# Reading the interface between a minibinder and CheY

The target was a CheY response regulator receiver domain protein from Burkholderiaceae. Receiver domains typically act as phosphorylation-controlled switches in bacterial signalling.

Target sequence: MRETQQARHTVVYVDDEELARKYFARAAGSDFEVLLADGADEAMTILRREGPRVAILVTDFRMPGRHGGDLLRQVSQEYPHIVRILVTAYADKNALLEAVNSGEVFQILEKPLGVGRVREVLASAATAPVLRPK

The site included a helix with exposed hydrophobic side chains, the loop after it, and a strand with backbone groups available for hydrogen bonding. The binder, a minibinder of 63 residues, faced it mainly with strands of its own.

Starting binder sequence: MRSVRARVRFRGRRYRVRVTYREAERVPGLYQTQARARIAGRRRWVQLFLDEDNNAVNAFVIQ

Predicted structure:
């Protein structure tokens, strides 16, 4: 039945900086299970194992190797159920349009990320596809 | 309530439709919002991205 979902929604957060990963996990709070990846390859390794139960993927845009836009494009093809969110800095604005067009990004978050903003966006992403009144 | 013409992607097709939305959030070089449109006979939610002149630059059905 519907209220078997006391289990938390699972979020994968992708960022090459350890402190950023720790911050995001803390900011998301106890309402979400957060799986952390240090880049696109580790993110895909996680998704191959956990993908069916992952609800949300959040990735930093600039990372060594594959950047976040390319990761999101692959995820949109292989795991279309995952809500995809891109984190970007203002200096990325000229590249952002291309990334948006290639990956079907659900939402963009601009750095720096406050705790309130992180929680607001995750709550919105978790409820949008399931709890729409129509 | 605001509206804009957009080419909305859905199931491999593009629909040139008017989409409506309440507010749009500013992000670097763009605005983003969730909008409503009638596509393939049903009202659907659309992720919408606008440029700084409020032209739709990307849109696709999300539910």
């Amino acid at each position: 039945m519907r209220e078997t979902q006391q289990a938390r929604h699972t979020v994968v957060y992708v960022d090459d900086e350890e402190l950023a990963r720790k911050y995001f996990a803390r900011a998301a709070g106890s309402d979400f299970e957060v799986l952390l990846a240090d880049g696109a390859d580790e993110a895909m390794t996680i998704l191959r194992r956990e993908g069916p139960r992952v609800a949300i993927l959040v990735t930093d845009f600039r990372m060594p190797g594959r950047h976040g836009g390319d990761l999101l494009r692959q995820v949109s093809q292989e795991y279309p159920h995952i809500v995809r969110i891109l984190v970007t800095a203002y200096a990325d604005k000229n590249a952002l349009l291309e990334a948006v067009n290639s990956g079907e990004v659900f939402q963009i978050l601009e750095k720096p990320l406050g705790v309130g903003r992180v929680r607001e966006v995750l709550a919105s992403a978790a409820t949008a596809p399931v709890l729409r009144p129509k | 309530m605001r509206s804009v013409r957009a080419r909305v992607r859905f199931r491999g097709r593009r629909y040139r439709v008017r989409v409506t939305y309440r507010e749009a959030e500013r992000v670097p070089g763009l605005y983003q919002t969730q909008a409503r449109a009638r596509i393939a006979g049903r009202r659907r939610w659309v992720q919408l991205f606008l440029d700084e002149d409020n032209n739709a630059v990307n849109a696709f059905v999300i539910q």

All structures and binding effects described here were computed, so they are presumably reasonable guesses rather than measurements. Each mutant was made from the best design up to that point, called the current lead, and compared with it.

## The target's strand and the loops beside it

The first edit was Q47M. On the binder's fifth strand, Q47 lay against target F106 and hydrogen-bonded to its backbone. With this edit, predicted affinity held steady, and the starting design remained the current lead. Methionine kept the F106 contact without the hydrogen bond, while binder L30 reached target V100 and binder N58 let go of target N101. The glutamine's bond therefore seemed dispensable.

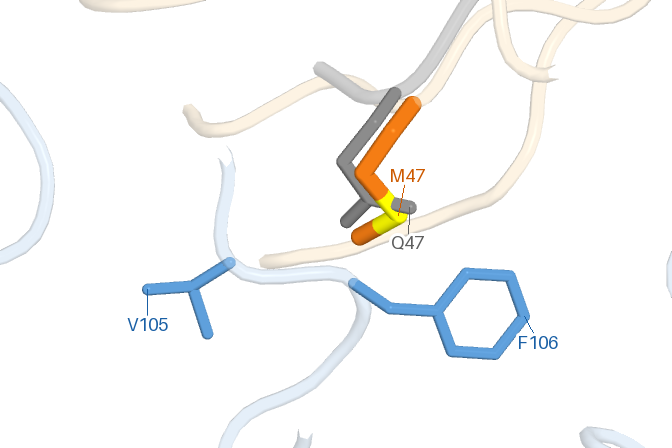
Binder edit Q47M is shown with the old side chain in gray, the new one in orange, and target V105 and F106 in blue. The close-ups each come from a single predicted structure, whose polar contacts are dashed; some don't hold up in repeat predictions, and the text doesn't count them.

G29D changed a binder loop glycine that only grazed target K93. This mutant's predicted affinity sank below that of the current lead. It could not be placed reliably on the target, so its contacts were unknown. Glycine permits backbone angles that other residues adopt less easily, and the loop may have needed that freedom.

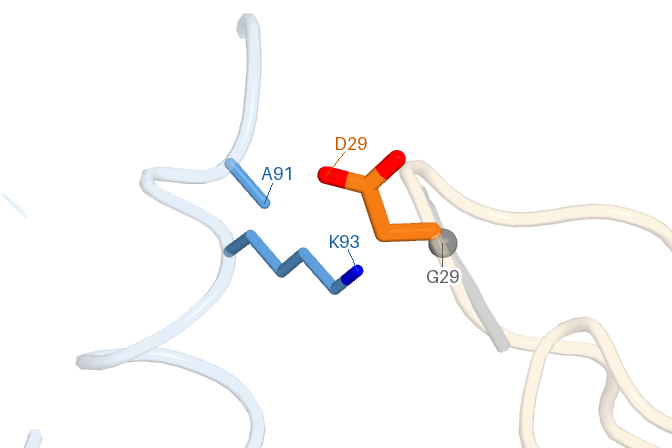
Binder edit G29D is shown with target A91 and K93.

Q32V altered the binder's fourth strand, where Q32 rested on target Q107 and I108 and hydrogen-bonded to the I108 backbone. The modelled interface was plausibly less stable afterwards, and no dependable binding arrangement emerged. Valine is short and has no polar side-chain group, so losing the backbone bond was a likely cause.

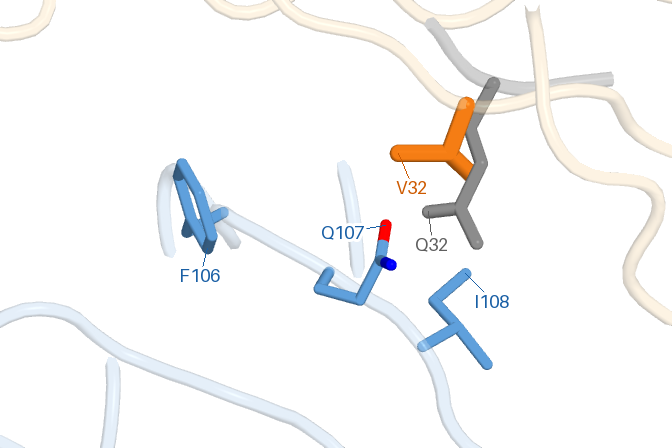
Binder edit Q32V is shown with target F106, Q107 and I108.

Q47V returned to the binder glutamine that touched target F106 and bonded to its backbone. With valine there, the target was expected to be held more tightly, and this mutant became the current lead. V47 still met F106, while binder F60 gained contact with target V105 and binder I62 with target V130. Valine branches close to the backbone and favors strands, so it may have steadied the sheet in a way that flexible methionine did not.

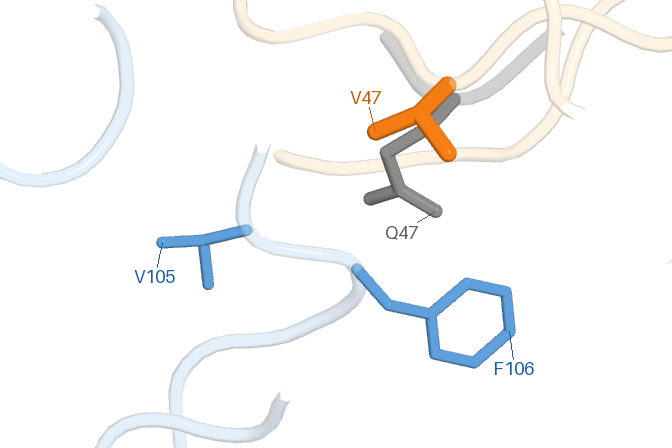
Binder edit Q47V is shown with target V105 and F106.

Q32R replaced the binder glutamine bonded to the backbone of target I108. In predicted binding, the advantage went to the current lead by a wide margin. The mutant had no trustworthy placement. Arginine can donate hydrogen bonds, but it is longer, charged and lacks glutamine's accepting oxygen, so it probably matched the target strand poorly.

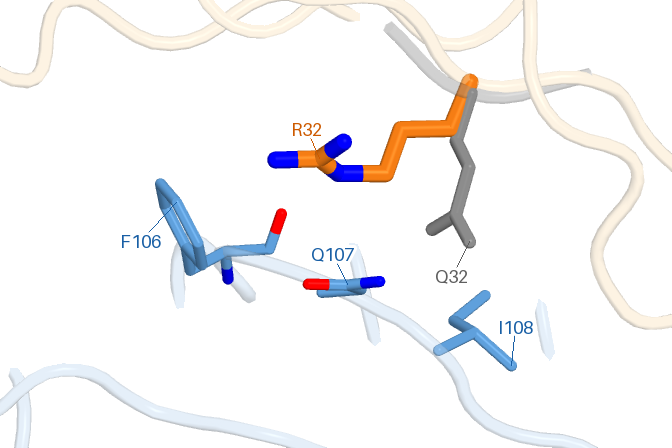
Binder edit Q32R, laid onto the earlier design's pose, is shown with target F106, Q107 and I108.

## The edges of the site

P28E changed a binder loop proline that, in the current lead, touched target A91 and E110. With this edit, predicted affinity fell. E28 contacted target L96 and E110 and made a backbone hydrogen bond to E110, which binder V27 now touched too, while binder N58 lost its bond to target N101. The edit also put a negative charge beside that of E110, and repulsion probably outweighed the gains.

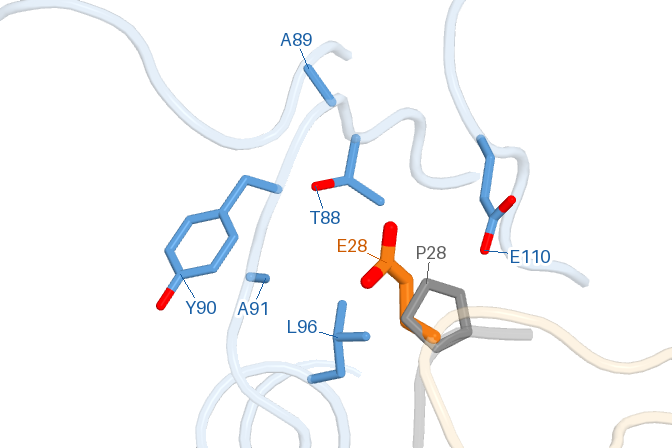
Binder edit P28E is shown with target residues including A91, L96 and E110.

W45I replaced a tryptophan on the binder's fifth strand that had no consistent contact with the target. The mutant's computed affinity stayed about level with that of the current lead, and the edit was not kept. Isoleucine found no lasting partner either. Some contacts elsewhere disappeared, including that of binder Q34 with target F106, apparently at little cost.

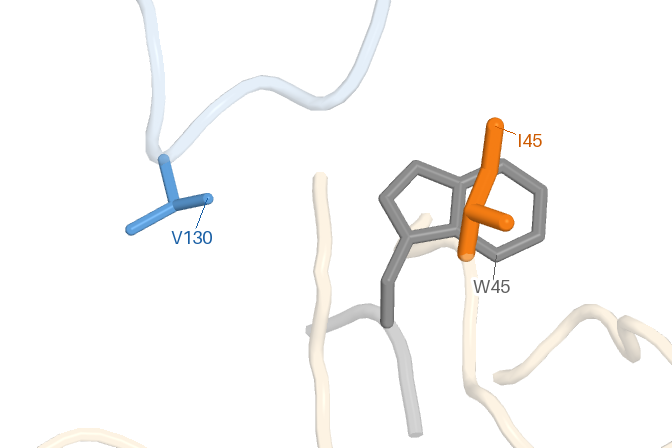
Binder edit W45I is shown with target V130.

P28V put a small hydrophobic residue in place of the binder proline beside target A91 and E110. The modelled interface was plausibly as stable as before, so proline stayed. Valine touched target Y90, K93, L96 and E110, but binder R9 lost its salt bridge to target E104, and binder N58 its bond to target N101. Gains and losses may have cancelled.

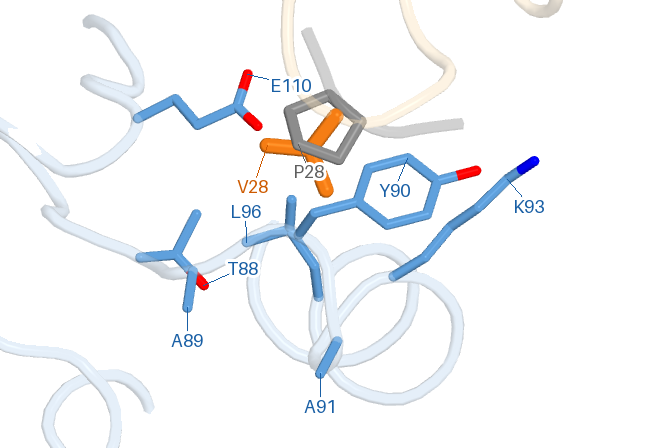
Binder edit P28V is shown with target residues including Y90, K93, L96 and E110.

## Between the target's helix and strand

F49Y added a hydroxyl to a ring on the binder's fifth strand that sat against target V100 and I108. The target was predicted to be held more tightly, and the edit joined Q47V in the current lead. Tyrosine preserved the ring's contacts and hydrogen-bonded to the backbone of target V105. Adding a polar anchor to the existing hydrophobic fit probably outweighed the losses elsewhere, such as the bond from binder N58 to target N101.

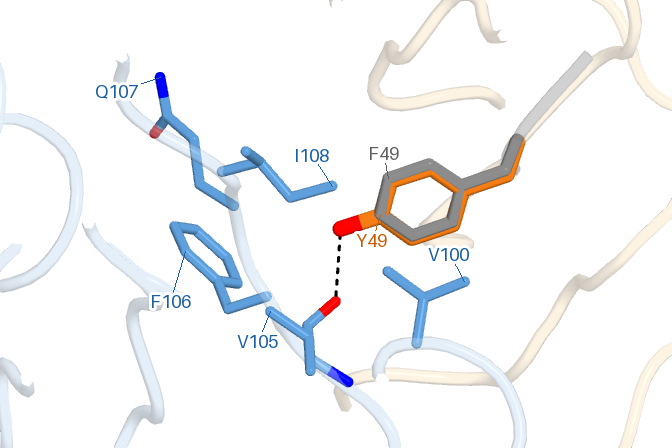
Binder edit F49Y is shown with target V100 and V105 through I108.

L30M changed a leucine on the binder's fourth strand that leaned on L96 and L97 of the target helix. Predicted binding was roughly tied, and the current lead was retained. Methionine touched the same leucines, while binder P28 picked up target T88 and K93. This patch seemed to accept either hydrophobic shape.

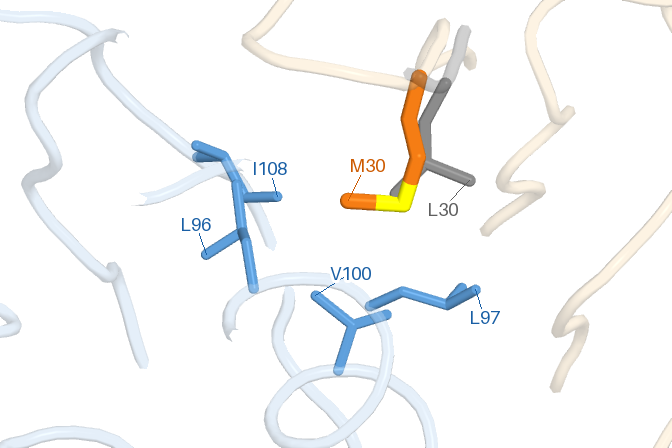
Binder edit L30M is shown with target L96, L97, V100 and I108.

Y49I replaced the binder tyrosine that covered target V100 and I108 and bonded to the V105 backbone. The edit lowered predicted affinity. Isoleucine kept the hydrophobic contacts but could not make the bond, and binder N58 shifted its hydrogen bond from the backbone of target V100 to that of V105. A smaller, purely nonpolar side chain apparently could not stand in for the ring and its hydroxyl.

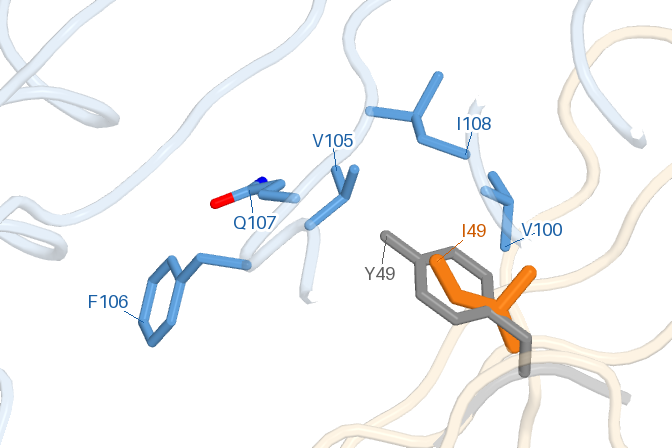
Binder edit Y49I is shown with target V100 and V105 through I108.

## Along the target's strand and its flanks

E25I changed a glutamate on the binder's third strand that formed a salt bridge with target R117. The mutant's expected affinity dropped below that of the current lead. Isoleucine made no persistent contact with the target, although binder Q32 regained target Q107. The lost charge pair was the simplest explanation.

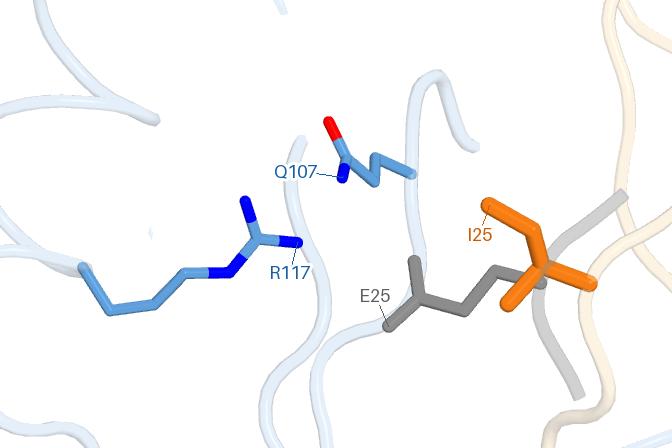
Binder edit E25I is shown with target Q107 and R117.

Q32Y put an aromatic ring where binder Q32 touched target I108 and bonded to its backbone. The interface was predicted to be far less stable, and the mutant's position on the target was uncertain. Valine, arginine and tyrosine differ widely, yet all fared worse here, suggesting that the position needed the particular reach and bonding pattern of glutamine's amide.

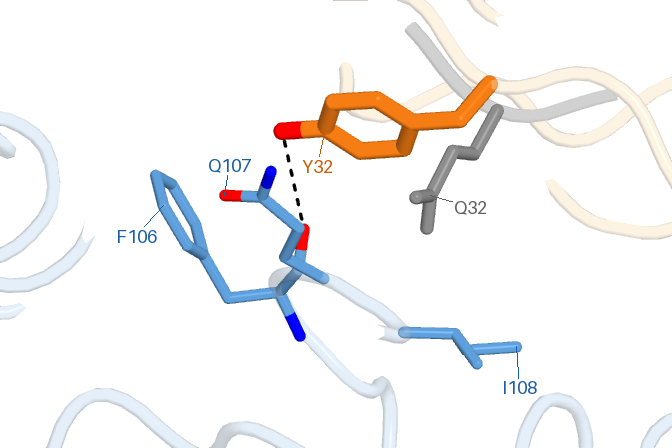
Binder edit Q32Y is shown with target F106, Q107 and I108.

F60I altered the binder's sixth strand, where F60 lay across target loop residues E104 and V105. With isoleucine, the target was expected to be held more weakly. I60 reached E104 but not V105. Binder R9 also lost its salt bridge to target E104, and binder L30 its contact with target L97. The broad ring probably supported this loop better than a compact, branched side chain could.

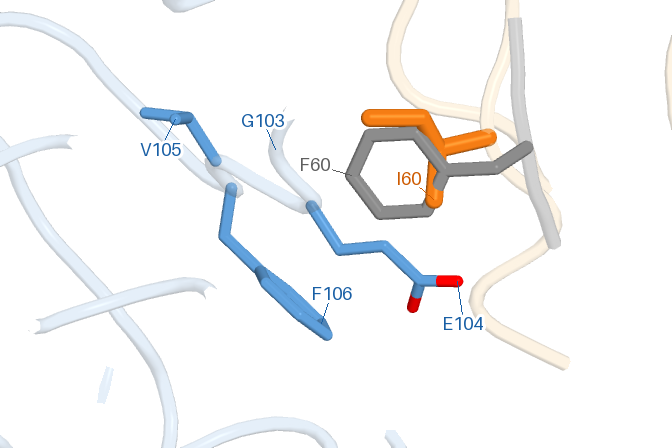
Binder edit F60I is shown with target G103, E104, V105 and F106.

Y49W enlarged the binder ring that met target V100, I108 and the V105 backbone. In computed binding, the current lead had the advantage. Tryptophan kept those interactions, including the hydrogen bond, and added target Q107, but binder Q32 no longer nestled against target I108. The larger ring may have crowded that sensitive glutamine, a cost that new contacts need not repay.

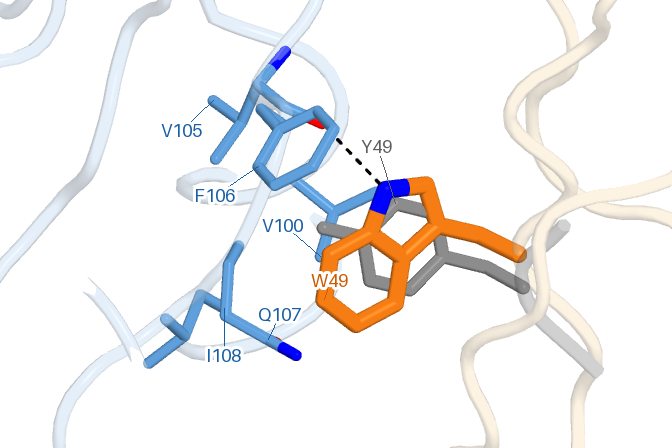
Binder edit Y49W is shown with target V100 and V105 through I108.

## Along the target's helix

V57M lengthened a residue on the binder's sixth strand that touched target L97. With this edit, modelled affinity declined. Methionine touched the same leucine and nothing else changed, so the contacts did not explain the result. Losing valine's preference for strands was one possibility.

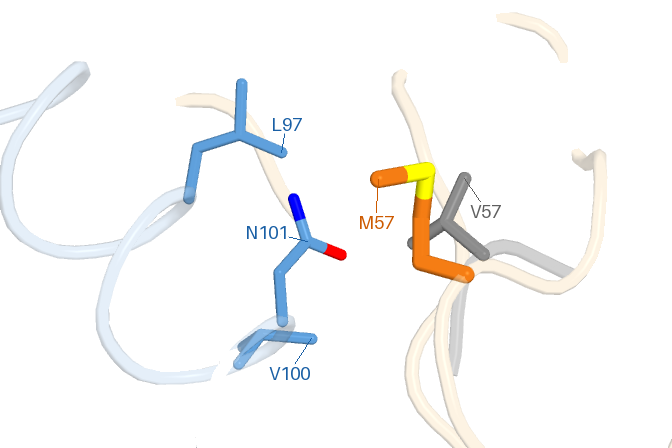
Binder edit V57M is shown with target L97, V100 and N101.

N58S shortened the neighboring binder residue, which bonded to the backbone of target V100 and rested against N101. The mutant's predicted affinity rose above that of the current lead, and the edit was carried forward. Serine hydrogen-bonded to target N101, and binder Y49 gained a bond to the backbone of target Q107. Binder L30 lost target L97, and binder E52 lost a salt bridge to target K93. The smaller side chain may have let the tyrosine settle better against the target strand.

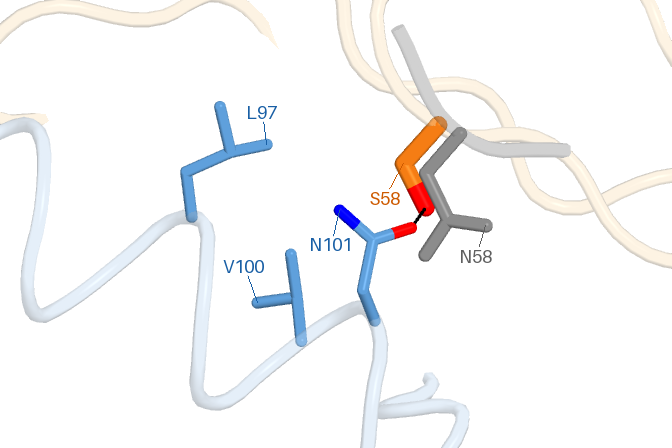
Binder edit N58S is shown with target L97, V100 and N101.

P28L replaced the binder loop proline, which by then lay against target L96 and E110. The modelled interface was plausibly more stable, and this mutant became the current lead. Leucine had the same partners, so the contacts alone did not explain the gain. It may have filled the space beside L96 better than proline or valine without bringing glutamate's charge, although valine and glutamate were tested in an earlier lead.

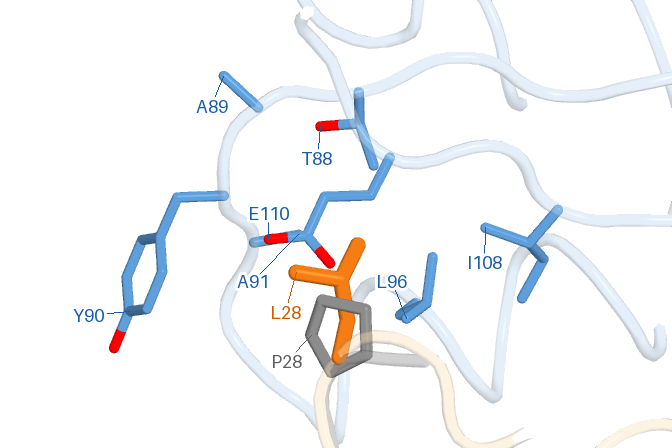
Binder edit P28L is shown with target residues including L96, I108 and E110.

S58D exchanged the binder serine that hydrogen-bonded to target N101 for aspartate. Predicted binding favored the current lead by a large margin. Aspartate kept that bond and pressed against target V100 and N101, and binder L30 regained target L97, so no lost contact accounted for the drop. Because similarly sized asparagine had been tolerated, charge was the likelier cause, perhaps through partial burial of the carboxylate or repulsion from target E104.

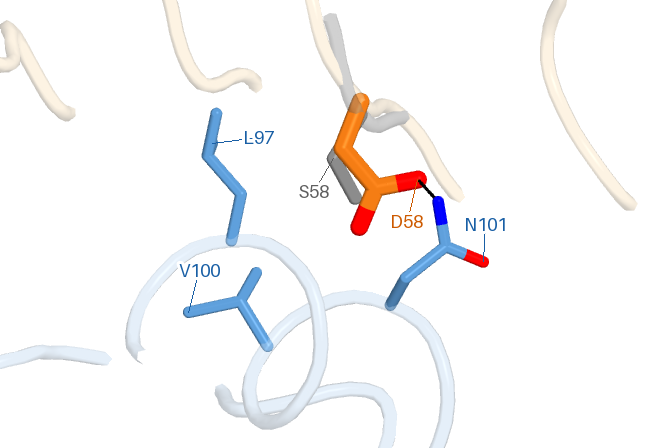
Binder edit S58D is shown with target L97, V100 and N101.

## The whole interface

The best design carried Q47V, F49Y, N58S and P28L. It was predicted to bind far better than the starting design, and its interface was modelled with confidence.

Final binder sequence: MRSVRARVRFRGRRYRVRVTYREAERVLGLYQTQARARIAGRRRWVVLYLDEDNNAVSAFVIQ

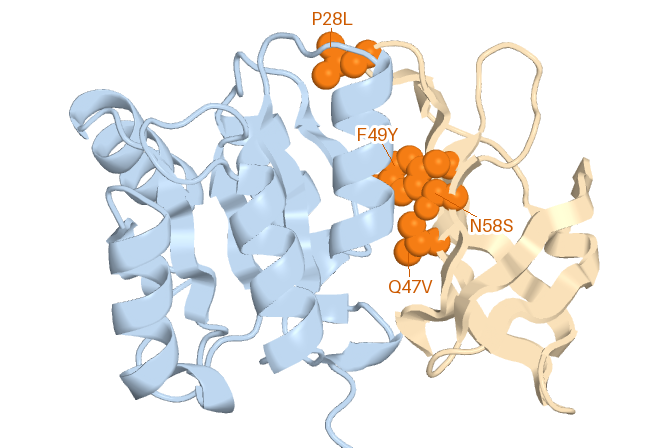
The final complex is shown with the target in pale blue, the binder in pale orange, and the side chains that differ from the start as orange spheres.

The predictions favored a binder that combined hydrogen bonds to the target's exposed backbone with hydrophobic packing around them. At the center, they favored glutamine at binder position 32, bonded to the backbone of target I108, and tyrosine at binder position 49, covering target V100 and I108 while bonding to the backbone of V105 and Q107.

Around that center, the preferred binder residues were valine at 47 against target F106, valine at 57 against target L97, phenylalanine at 60 over target E104 and V105, and leucine at 28 beside target L96. A small, neutral serine suited binder position 58 next to target N101, and glutamate at binder position 25 complemented target R117. Binder position 30 accepted leucine or methionine, and 45 accepted tryptophan or isoleucine.

On the binder, the predictions argued against replacing Q32, placing negative charge at 28, 29 or 58, giving up the salt bridge at 25, and lengthening V57 to methionine. They also disfavored trading the rings at 49 or 60 for isoleucine, or enlarging Y49 to tryptophan.